Designing a minibinder for a response regulator

The target is a response regulator from Alphaproteobacteria.

Target sequence: MVVDDSVVIRGLIGRWVDEERATAVVASHRNGRLAVEDVKRANPDVVVLDIEMPDMDGLTALPLLLKEKPGLVVIIASTLSRRNAEISLKALSLGAADYVPKPEGNSRVTTSPEFRRELIEKIISLGERARRRGQRPMSATLAMQARSASAPA

Starting binder sequence: SEEEKEKFRKLFQKLIRLIKIKRRVERIIKRIRSNKKSGDDDKIIKSLEELRKIVKEKIFEPFKKIRKFKI

Predicted structure:
């Protein structure tokens, strides 16, 4: 699910996701309210969530999304500023899985292979890990998580 | 300046990493407590609680610094 107020950004991320064999876009919304209303029907593995949106912002939408689908992978995508950094850190504390920096301006987003690569890699890796947790015995998952916690990559 | 933006980026990335570590430790503690069977589990939980506290303390100063940037 892609949630961003920019039609250009939604279209671009949607195309990148659909070009990957492992991923597909199940829903695309211009604000957090529409995303929360649709998350149960769409049943996404991963939500790419913009912070700065009209109507319902990403920080307001995040706890509501996690309430509708506990364990949902939410990746925060925002420009790097002091304000957005503070909001993104709070979002991570509230249950967001990760953060990806967007380039400033829509034109730079369309030409940034770094943003595309980082976003798609996180969608695939975090989405796959979440699906494996739902299918694997808890003891094996716990041992892997403890090892990862002691050796940051 | 570009130098100031780079310092900000590094500090922000450090905070992201620390918050992720803290949350992972909290999840592990929760799972061990729900499956607790022995006194060895209590020692593991105590060690993990100490780690959680250290990580929380490491977040405090960088978080104060990041709020002072004009980016």
């Amino acid at each position: 699910m892609v949630v961003d107020d920019s039609v250009v950004i939604r279209g671009l991320i949607g195309r990148w996701v659909d070009e990957e064999r492992a991923t597909a876009v199940v829903a695309s919304h211009r604000n957090g309210r529409l995303a929360v209303e649709d998350v149960k029907r769409a049943n996404p593995d991963v939500v790419v969530l913009d912070i700065e949106m009209p109507d319902m912002d990403g920080l307001t939408a995040l706890p509501l999304l996690l309430k509708e689908k506990p364990g949902l992978v939410v990746i925060i995508a925002s420009t790097l500023s002091r304000r957005n950094a503070e909001i993104s850190l709070k979002a991570l504390s509230l249950g967001a899985a990760d953060y990806v920096p967007k380039p400033e301006g829509n034109s730079r987003v369309t030409t940034s292979p770094e943003f595309r690569r980082e976003l798609i890699e996180k969608i695939i890796s975090l989405g796959e890990r979440a699906r494996r947790r739902g299918q694997r015995p808890m003891s094996a998952t716990l041992a892997m998580q403890a090892r990862s916690a002691s050796a940051p990559a | 300046s570009e130098e100031e933006k780079e310092k900000f980026r590094k500090l922000f990335q450090k905070l992201i990493r620390l918050i992720k570590i803290k949350r992972r430790v909290e999840r592990i503690i929760k799972r061990i407590r729900s499956n607790k069977k022995s006194g060895d589990d209590d020692k593991i939980i105590k060690s993990l609680e100490e780690l959680r506290k250290i990580v929380k303390e490491k977040i405090f100063e960088p978080f104060k610094k990041i709020r002072k940037f004009k980016i």

Nothing here was measured: all structures and effects on binding are a model's predictions.

What does Ile19Val do in the binder's first helix? Predicted binding is essentially unchanged. Isoleucine rests against target Leu89 and Leu92, and the shorter valine keeps only Leu92, so the extra reach seems dispensable. The starting design remains the incumbent, the best so far and the basis for the next design.

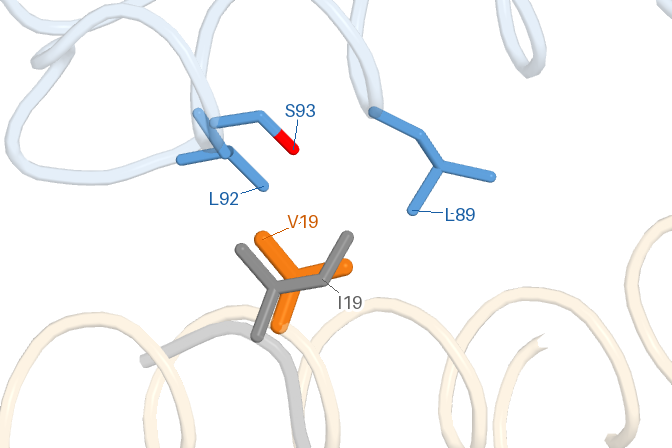
Ile19Val, with the old side chain gray, the new one orange, and target Leu89, Leu92 and Ser93 blue. Dashes in these pictures mark polar contacts in a single prediction; the text counts only contacts that most of the models share.

How does Ile66Met fare in the second helix? It is predicted to strengthen binding. Isoleucine only grazes target Arg82, Ala85 and Leu89, whereas methionine settles against Ala85, Glu86 and Leu89. Its longer, flexible chain probably reaches this helical surface more easily. This design becomes the incumbent.

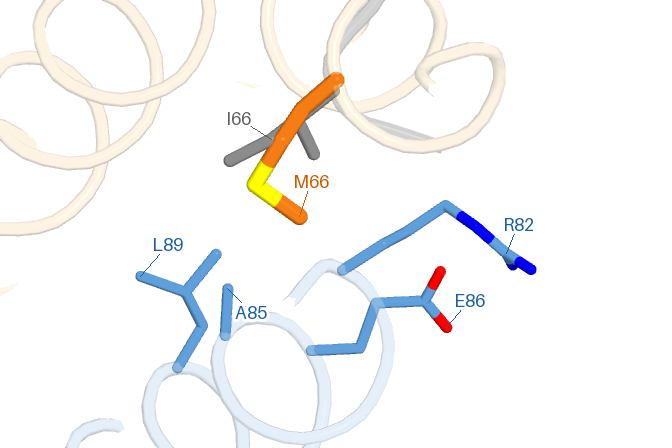
Ile66Met with target Arg82, Ala85, Glu86 and Leu89.

What happens when Phe8Val, Phe12Leu, Lys20Arg and Arg23Glu are combined? Predicted affinity decreases sharply, and no reliable complex emerges. In the incumbent, the two phenylalanines cover a patch that includes target Leu80 and Ala85, Lys20 pairs with target Asp98, and Arg23 hydrogen-bonds to the target backbone at Leu92, Gly95 and Ala96. Smaller hydrophobes and a reversed charge could both hurt, but their effects cannot be separated.

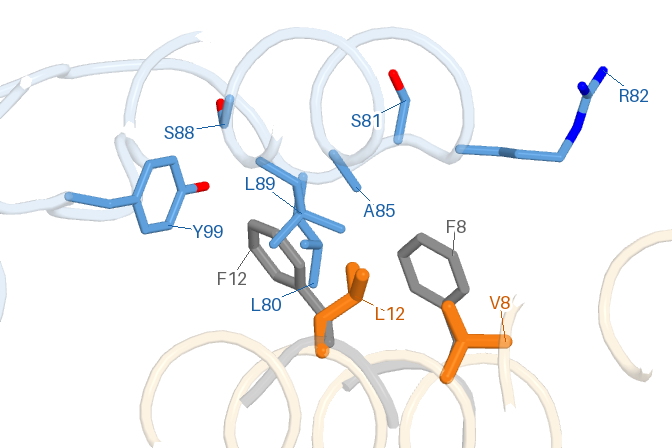
Phe12Leu and Phe8Val overlaid on the earlier pose, with target Leu80, Ala85, Leu89 and Tyr99.

How do Arg9Glu, Ile16Met, Arg23Asn and Glu57Lys perform together? The calculation disfavors them. Position 9 still touches target Leu80, position 16 still meets Leu92 and Tyr99, and position 57 has no lasting contact either way. Asn23 keeps only the hydrogen bond to target Leu92. That is the most visible loss, though it need not be the cause.

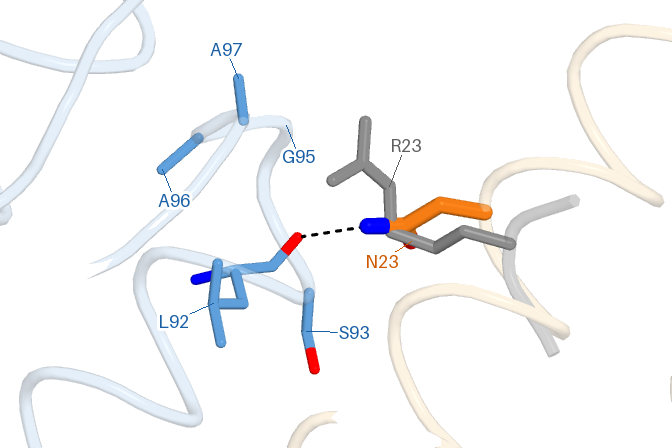
Arg23Asn with target Leu92, Ser93, Gly95 and Ala96.

What about Arg23Glu alone? The design is predicted to bind worse. Glutamate still leans on target Ser93 but makes none of arginine's hydrogen bonds. A carboxylate has no hydrogen to donate to backbone carbonyls, and its negative charge probably sits poorly among them.

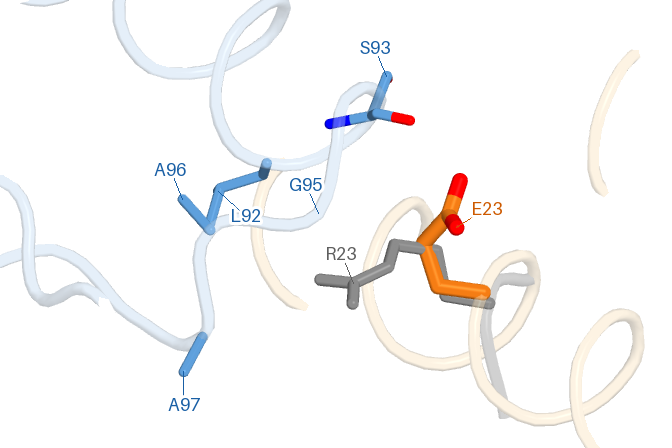
Arg23Glu with target Leu92, Ser93, Gly95 and Ala96.

Where do Arg23Val, Met66Gln, Arg67His and Lys68Asp lead? They are predicted to be severely damaging, leaving the binder without a dependable placement. Valine's side chain cannot hydrogen-bond, glutamine is polar where methionine met target Leu89, and histidine is a poor substitute in Arg67's salt bridge with target Glu86. Lys68 had no regular partner. Several of these changes may contribute.

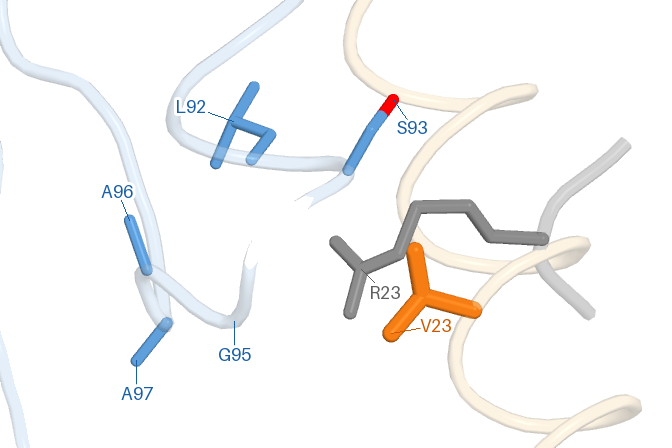
Arg23Val with target Leu92, Ser93, Gly95 and Ala96.

What is the effect of Phe8Tyr, Lys20Glu, Arg67Tyr and Phe69Ala? They are predicted to weaken binding greatly, and the model cannot settle on a complex. The lysine and arginine that paired with target Asp98 and Glu86 are both gone, a plausible cause. The added hydroxyl at position 8 may also matter, as may shrinking Phe69, a loop residue whose backbone bonded to target Arg82.

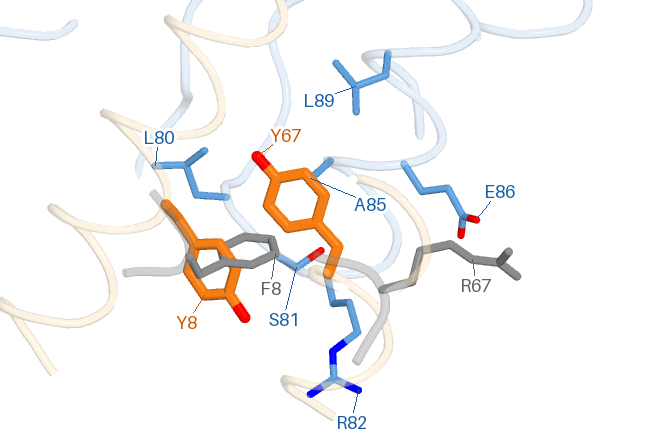
Phe8Tyr and Arg67Tyr with target Leu80, Arg82, Ala85 and Glu86.

How does Ile71Val at the binder's tail turn out? Predicted affinity decreases. Isoleucine only brushes target Leu80, Ser81 and Arg82, while the valine design gains a hydrogen bond between its backbone and that of Arg82. The contacts do not explain the decline.

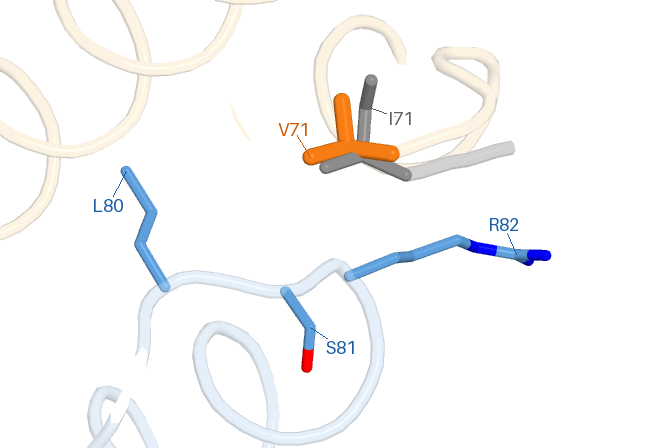
Ile71Val with target Leu80, Ser81 and Arg82.

Does Asn35His, in the loop between the binder's helices, make a difference? It is predicted to be tolerated, with no clear gain. Neither residue holds a lasting contact with the target, which fits that result. The incumbent keeps asparagine.

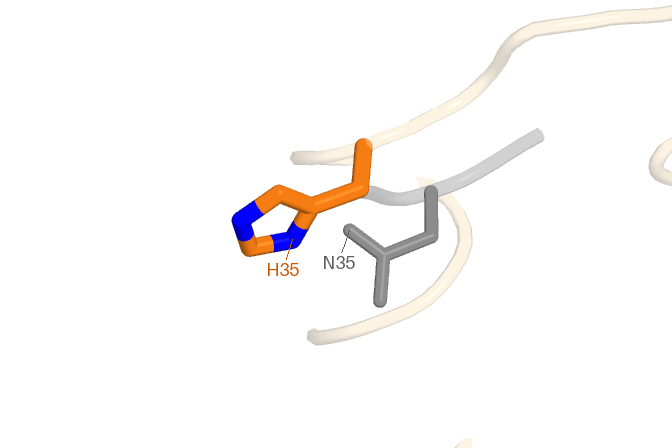
Asn35His, with no target residue near enough to draw.

What comes of Phe8Trp, Met66Leu, Arg67His and Phe69Asp? The calculation strongly disfavors this design and finds no convincing arrangement for it. Tryptophan may crowd the site along target Leu80 to Ala85, and histidine probably gives up the salt bridge to Glu86. The replacements at 66 and 69 alter neighboring contacts too, so no single cause stands out.

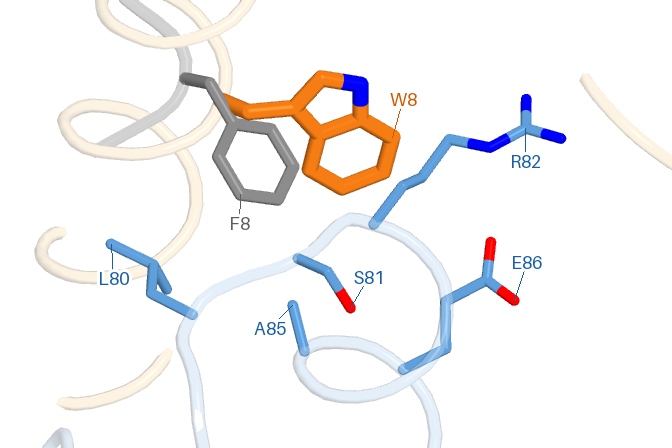
Phe8Trp with target Leu80, Ser81, Arg82 and Ala85.

How does the binder respond to Phe12Trp, Ile16Arg, Arg23His and Phe69Asn? It is predicted to bind far worse, with its position left uncertain. Phe12 and Ile16 lay against a largely hydrophobic surface that includes target Leu89, Leu92 and Tyr99. A bulkier ring and a charge could each disrupt that fit, although the changes to hydrogen-bonding residues 23 and 69 may share the blame.

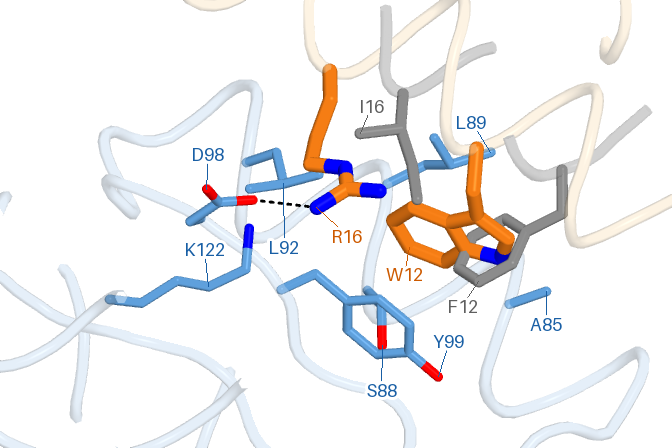
Phe12Trp and Ile16Arg with target Ala85, Leu89, Leu92 and Tyr99.

And Leu15Phe, Lys20His, Arg23Glu and Phe69Ile? Predicted affinity falls steeply, and no trustworthy complex forms. Arg23Glu alone cost less, so the other replacements probably add to the harm. Phenylalanine may be too large where Leu15 met target Leu89, and a mostly neutral histidine would pair poorly with target Asp98.

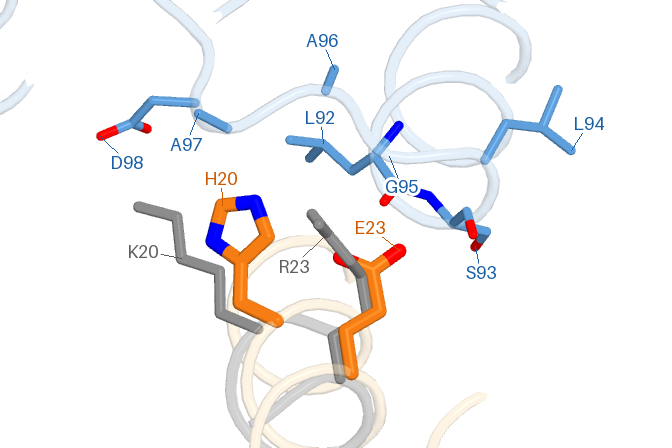
Arg23Glu and Lys20His overlaid on the earlier pose, with target Leu92, Gly95, Ala96 and Asp98.

What does Arg67Leu do by itself? It is predicted to be highly damaging. Leucine still touches target Glu86, and its backbone gains a hydrogen bond to Arg82, but the salt bridge disappears. Binder Arg23 also slips off target Ser93. Touching Glu86 is apparently no substitute for pairing with its charge, which may help explain the earlier designs that replaced Arg67.

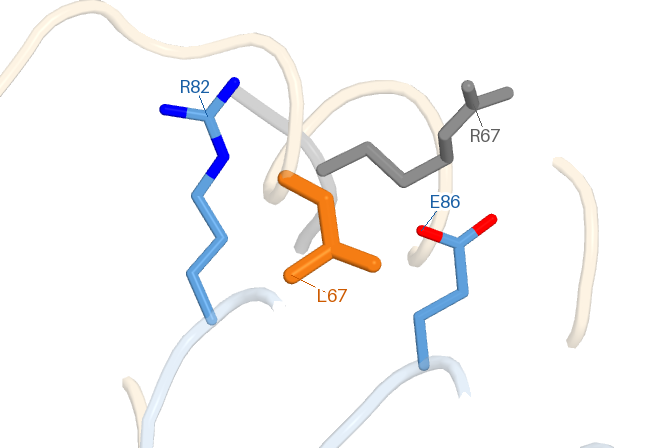
Arg67Leu with target Arg82 and Glu86.

What follows from Arg23Ser? Predicted binding stays about level, and the incumbent stands. Serine retains only the hydrogen bond to the backbone of target Leu92, so arginine's wider network appears unnecessary. Asparagine kept that same bond, suggesting that its design may have suffered from the accompanying replacements.

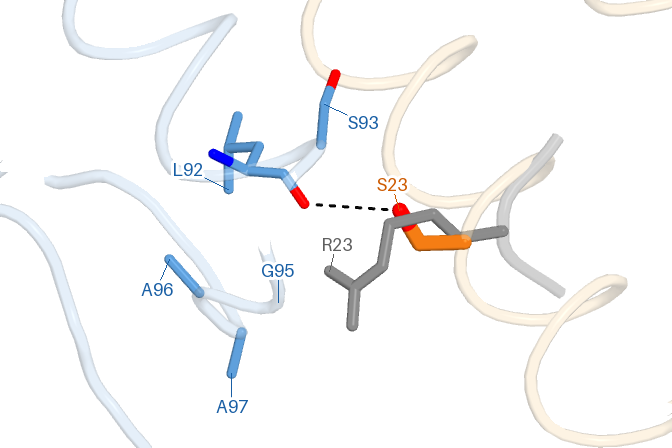
Arg23Ser with target Leu92, Ser93, Gly95 and Ala96.

How do Arg9Glu, Ile16Val, Arg23Lys and Ile71Val work as a set? They are predicted to weaken binding. Glu9 stays on target Leu80, and Lys23 bonds to the backbone at Leu92 and Ala96, but Val16 no longer reaches Tyr99. Val71 again bonds to target Arg82 through its backbone. That replacement was disfavored alone and could account for the decline.

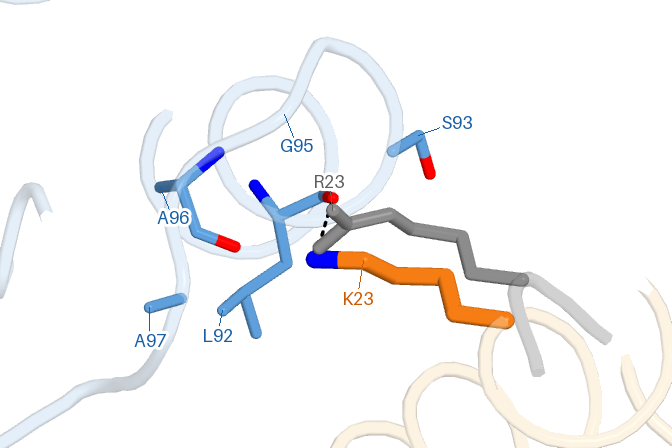
Arg23Lys with target Leu92, Ser93, Gly95 and Ala96.

Does Lys22Val in the first helix matter? The calculation is roughly indifferent to it. Neither side chain engages the target consistently, so there is probably little to gain or lose. Lysine stays.

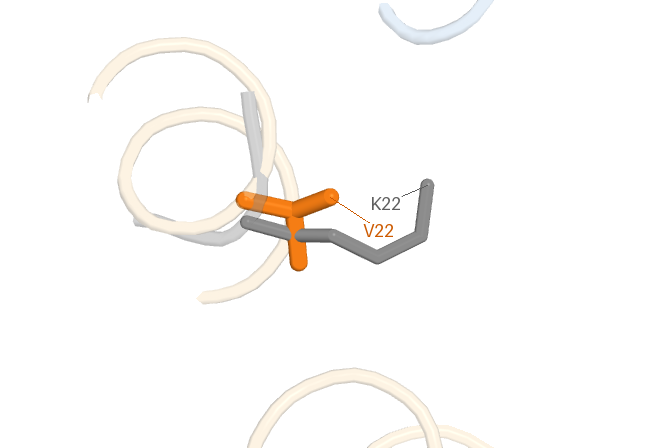
Lys22Val, with no target residue within drawing range.

What results from Ile19Val, Arg27Met, Arg31Gly and Met66Leu? The combination is predicted to be advantageous and becomes the incumbent. Arg27 and Arg31 had no stable partners. Now Met27 rests on target Ser139, and Gly31 lies lightly against Ser139, Ala140 and Ala143. Binder Arg24 and Ile28 gain contact with target Leu142, and Lys30 with Ser139.

Meanwhile Val19 trades target Leu89 for Ser93, Leu66 makes only glancing contacts, and Arg23 loses its hold on Leu92, Ser93 and Gly95. Removing two long, charged side chains may let the target's C-terminal helix approach, outweighing those losses. Ile19Val was neutral in the starting design, but no replacement can be credited individually.

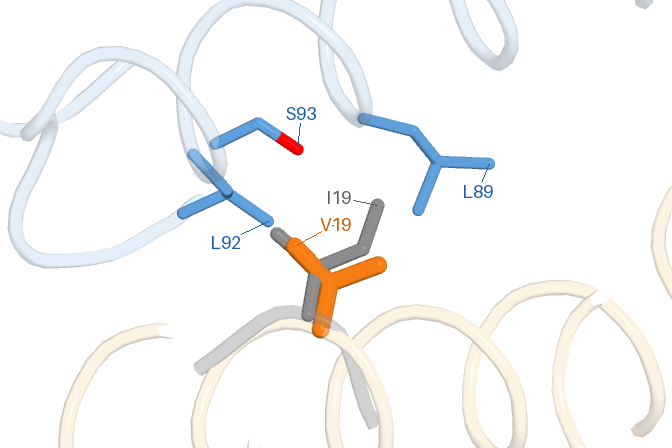
Ile19Val, with the old binder overlaid on the new pose, beside target Leu89, Leu92 and Ser93.

What do Phe12Tyr, Ile16Leu, Arg23Asn and Arg67Lys bring? The design is predicted to bind much worse, with no well-defined complex. Arg23 was by now only skimming the target, so the other positions are likelier causes. Tyrosine adds a hydroxyl to the hydrophobic patch, leucine changes the shape facing target Leu92 and Tyr99, and lysine keeps the charge for Glu86 but shortens the reach.

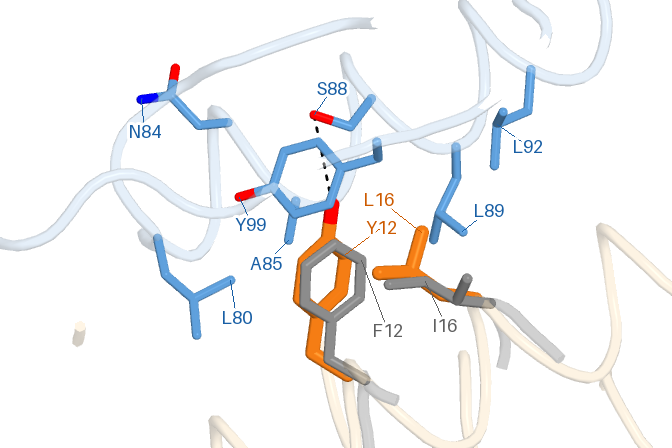
Phe12Tyr and Ile16Leu with target Leu80, Ala85, Leu89, Leu92 and Tyr99.

The best design overall carries Ile19Val, Arg27Met, Arg31Gly and Ile66Leu relative to the start. It is predicted to bind far better than the starting binder, with a confidently modelled interface.

Final binder sequence: SEEEKEKFRKLFQKLIRLVKIKRRVEMIIKGIRSNKKSGDDDKIIKSLEELRKIVKEKIFEPFKKLRKFKI

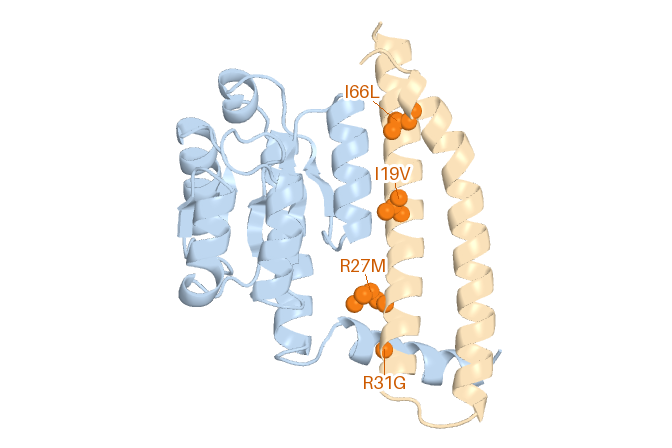
The final complex, with the target pale blue, the binder pale orange, and side chains that differ from the start as orange spheres.

For this target, the predictions favor a hydrophobic face against its Leu80, Ala85, Leu89, Leu92 and Tyr99. The binder supplies Phe8, Phe12, Leu15, Ile16, Val19 and Phe63. Every design that altered either Phe8 or Phe12 was strongly disfavored, though always with other replacements present. Position 19 accepts valine or isoleucine, and at 66 methionine was favored over isoleucine, while leucine serves in the final combination.

Beside that face, the predictions favor positive partners for the target's acids: Arg67 for Glu86, the best-supported requirement, and Lys20 for Asp98, which was never changed alone. They also favor engaging the target's C-terminal helix. There, binder Met27 and Lys30 meet Ser139, Arg24 and Ile28 meet Leu142, and Ile32 meets Ala143, with a small glycine at 31. Target Arg147 takes a salt bridge from binder Asp41, a backbone hydrogen bond from Asn35 and packing from Ile44.

The calculations argue against giving up Arg67, placing glutamate at 23, where serine is tolerated, or shortening Ile71 to valine. They also counsel caution about changing the size or polarity of the central hydrophobic side chains.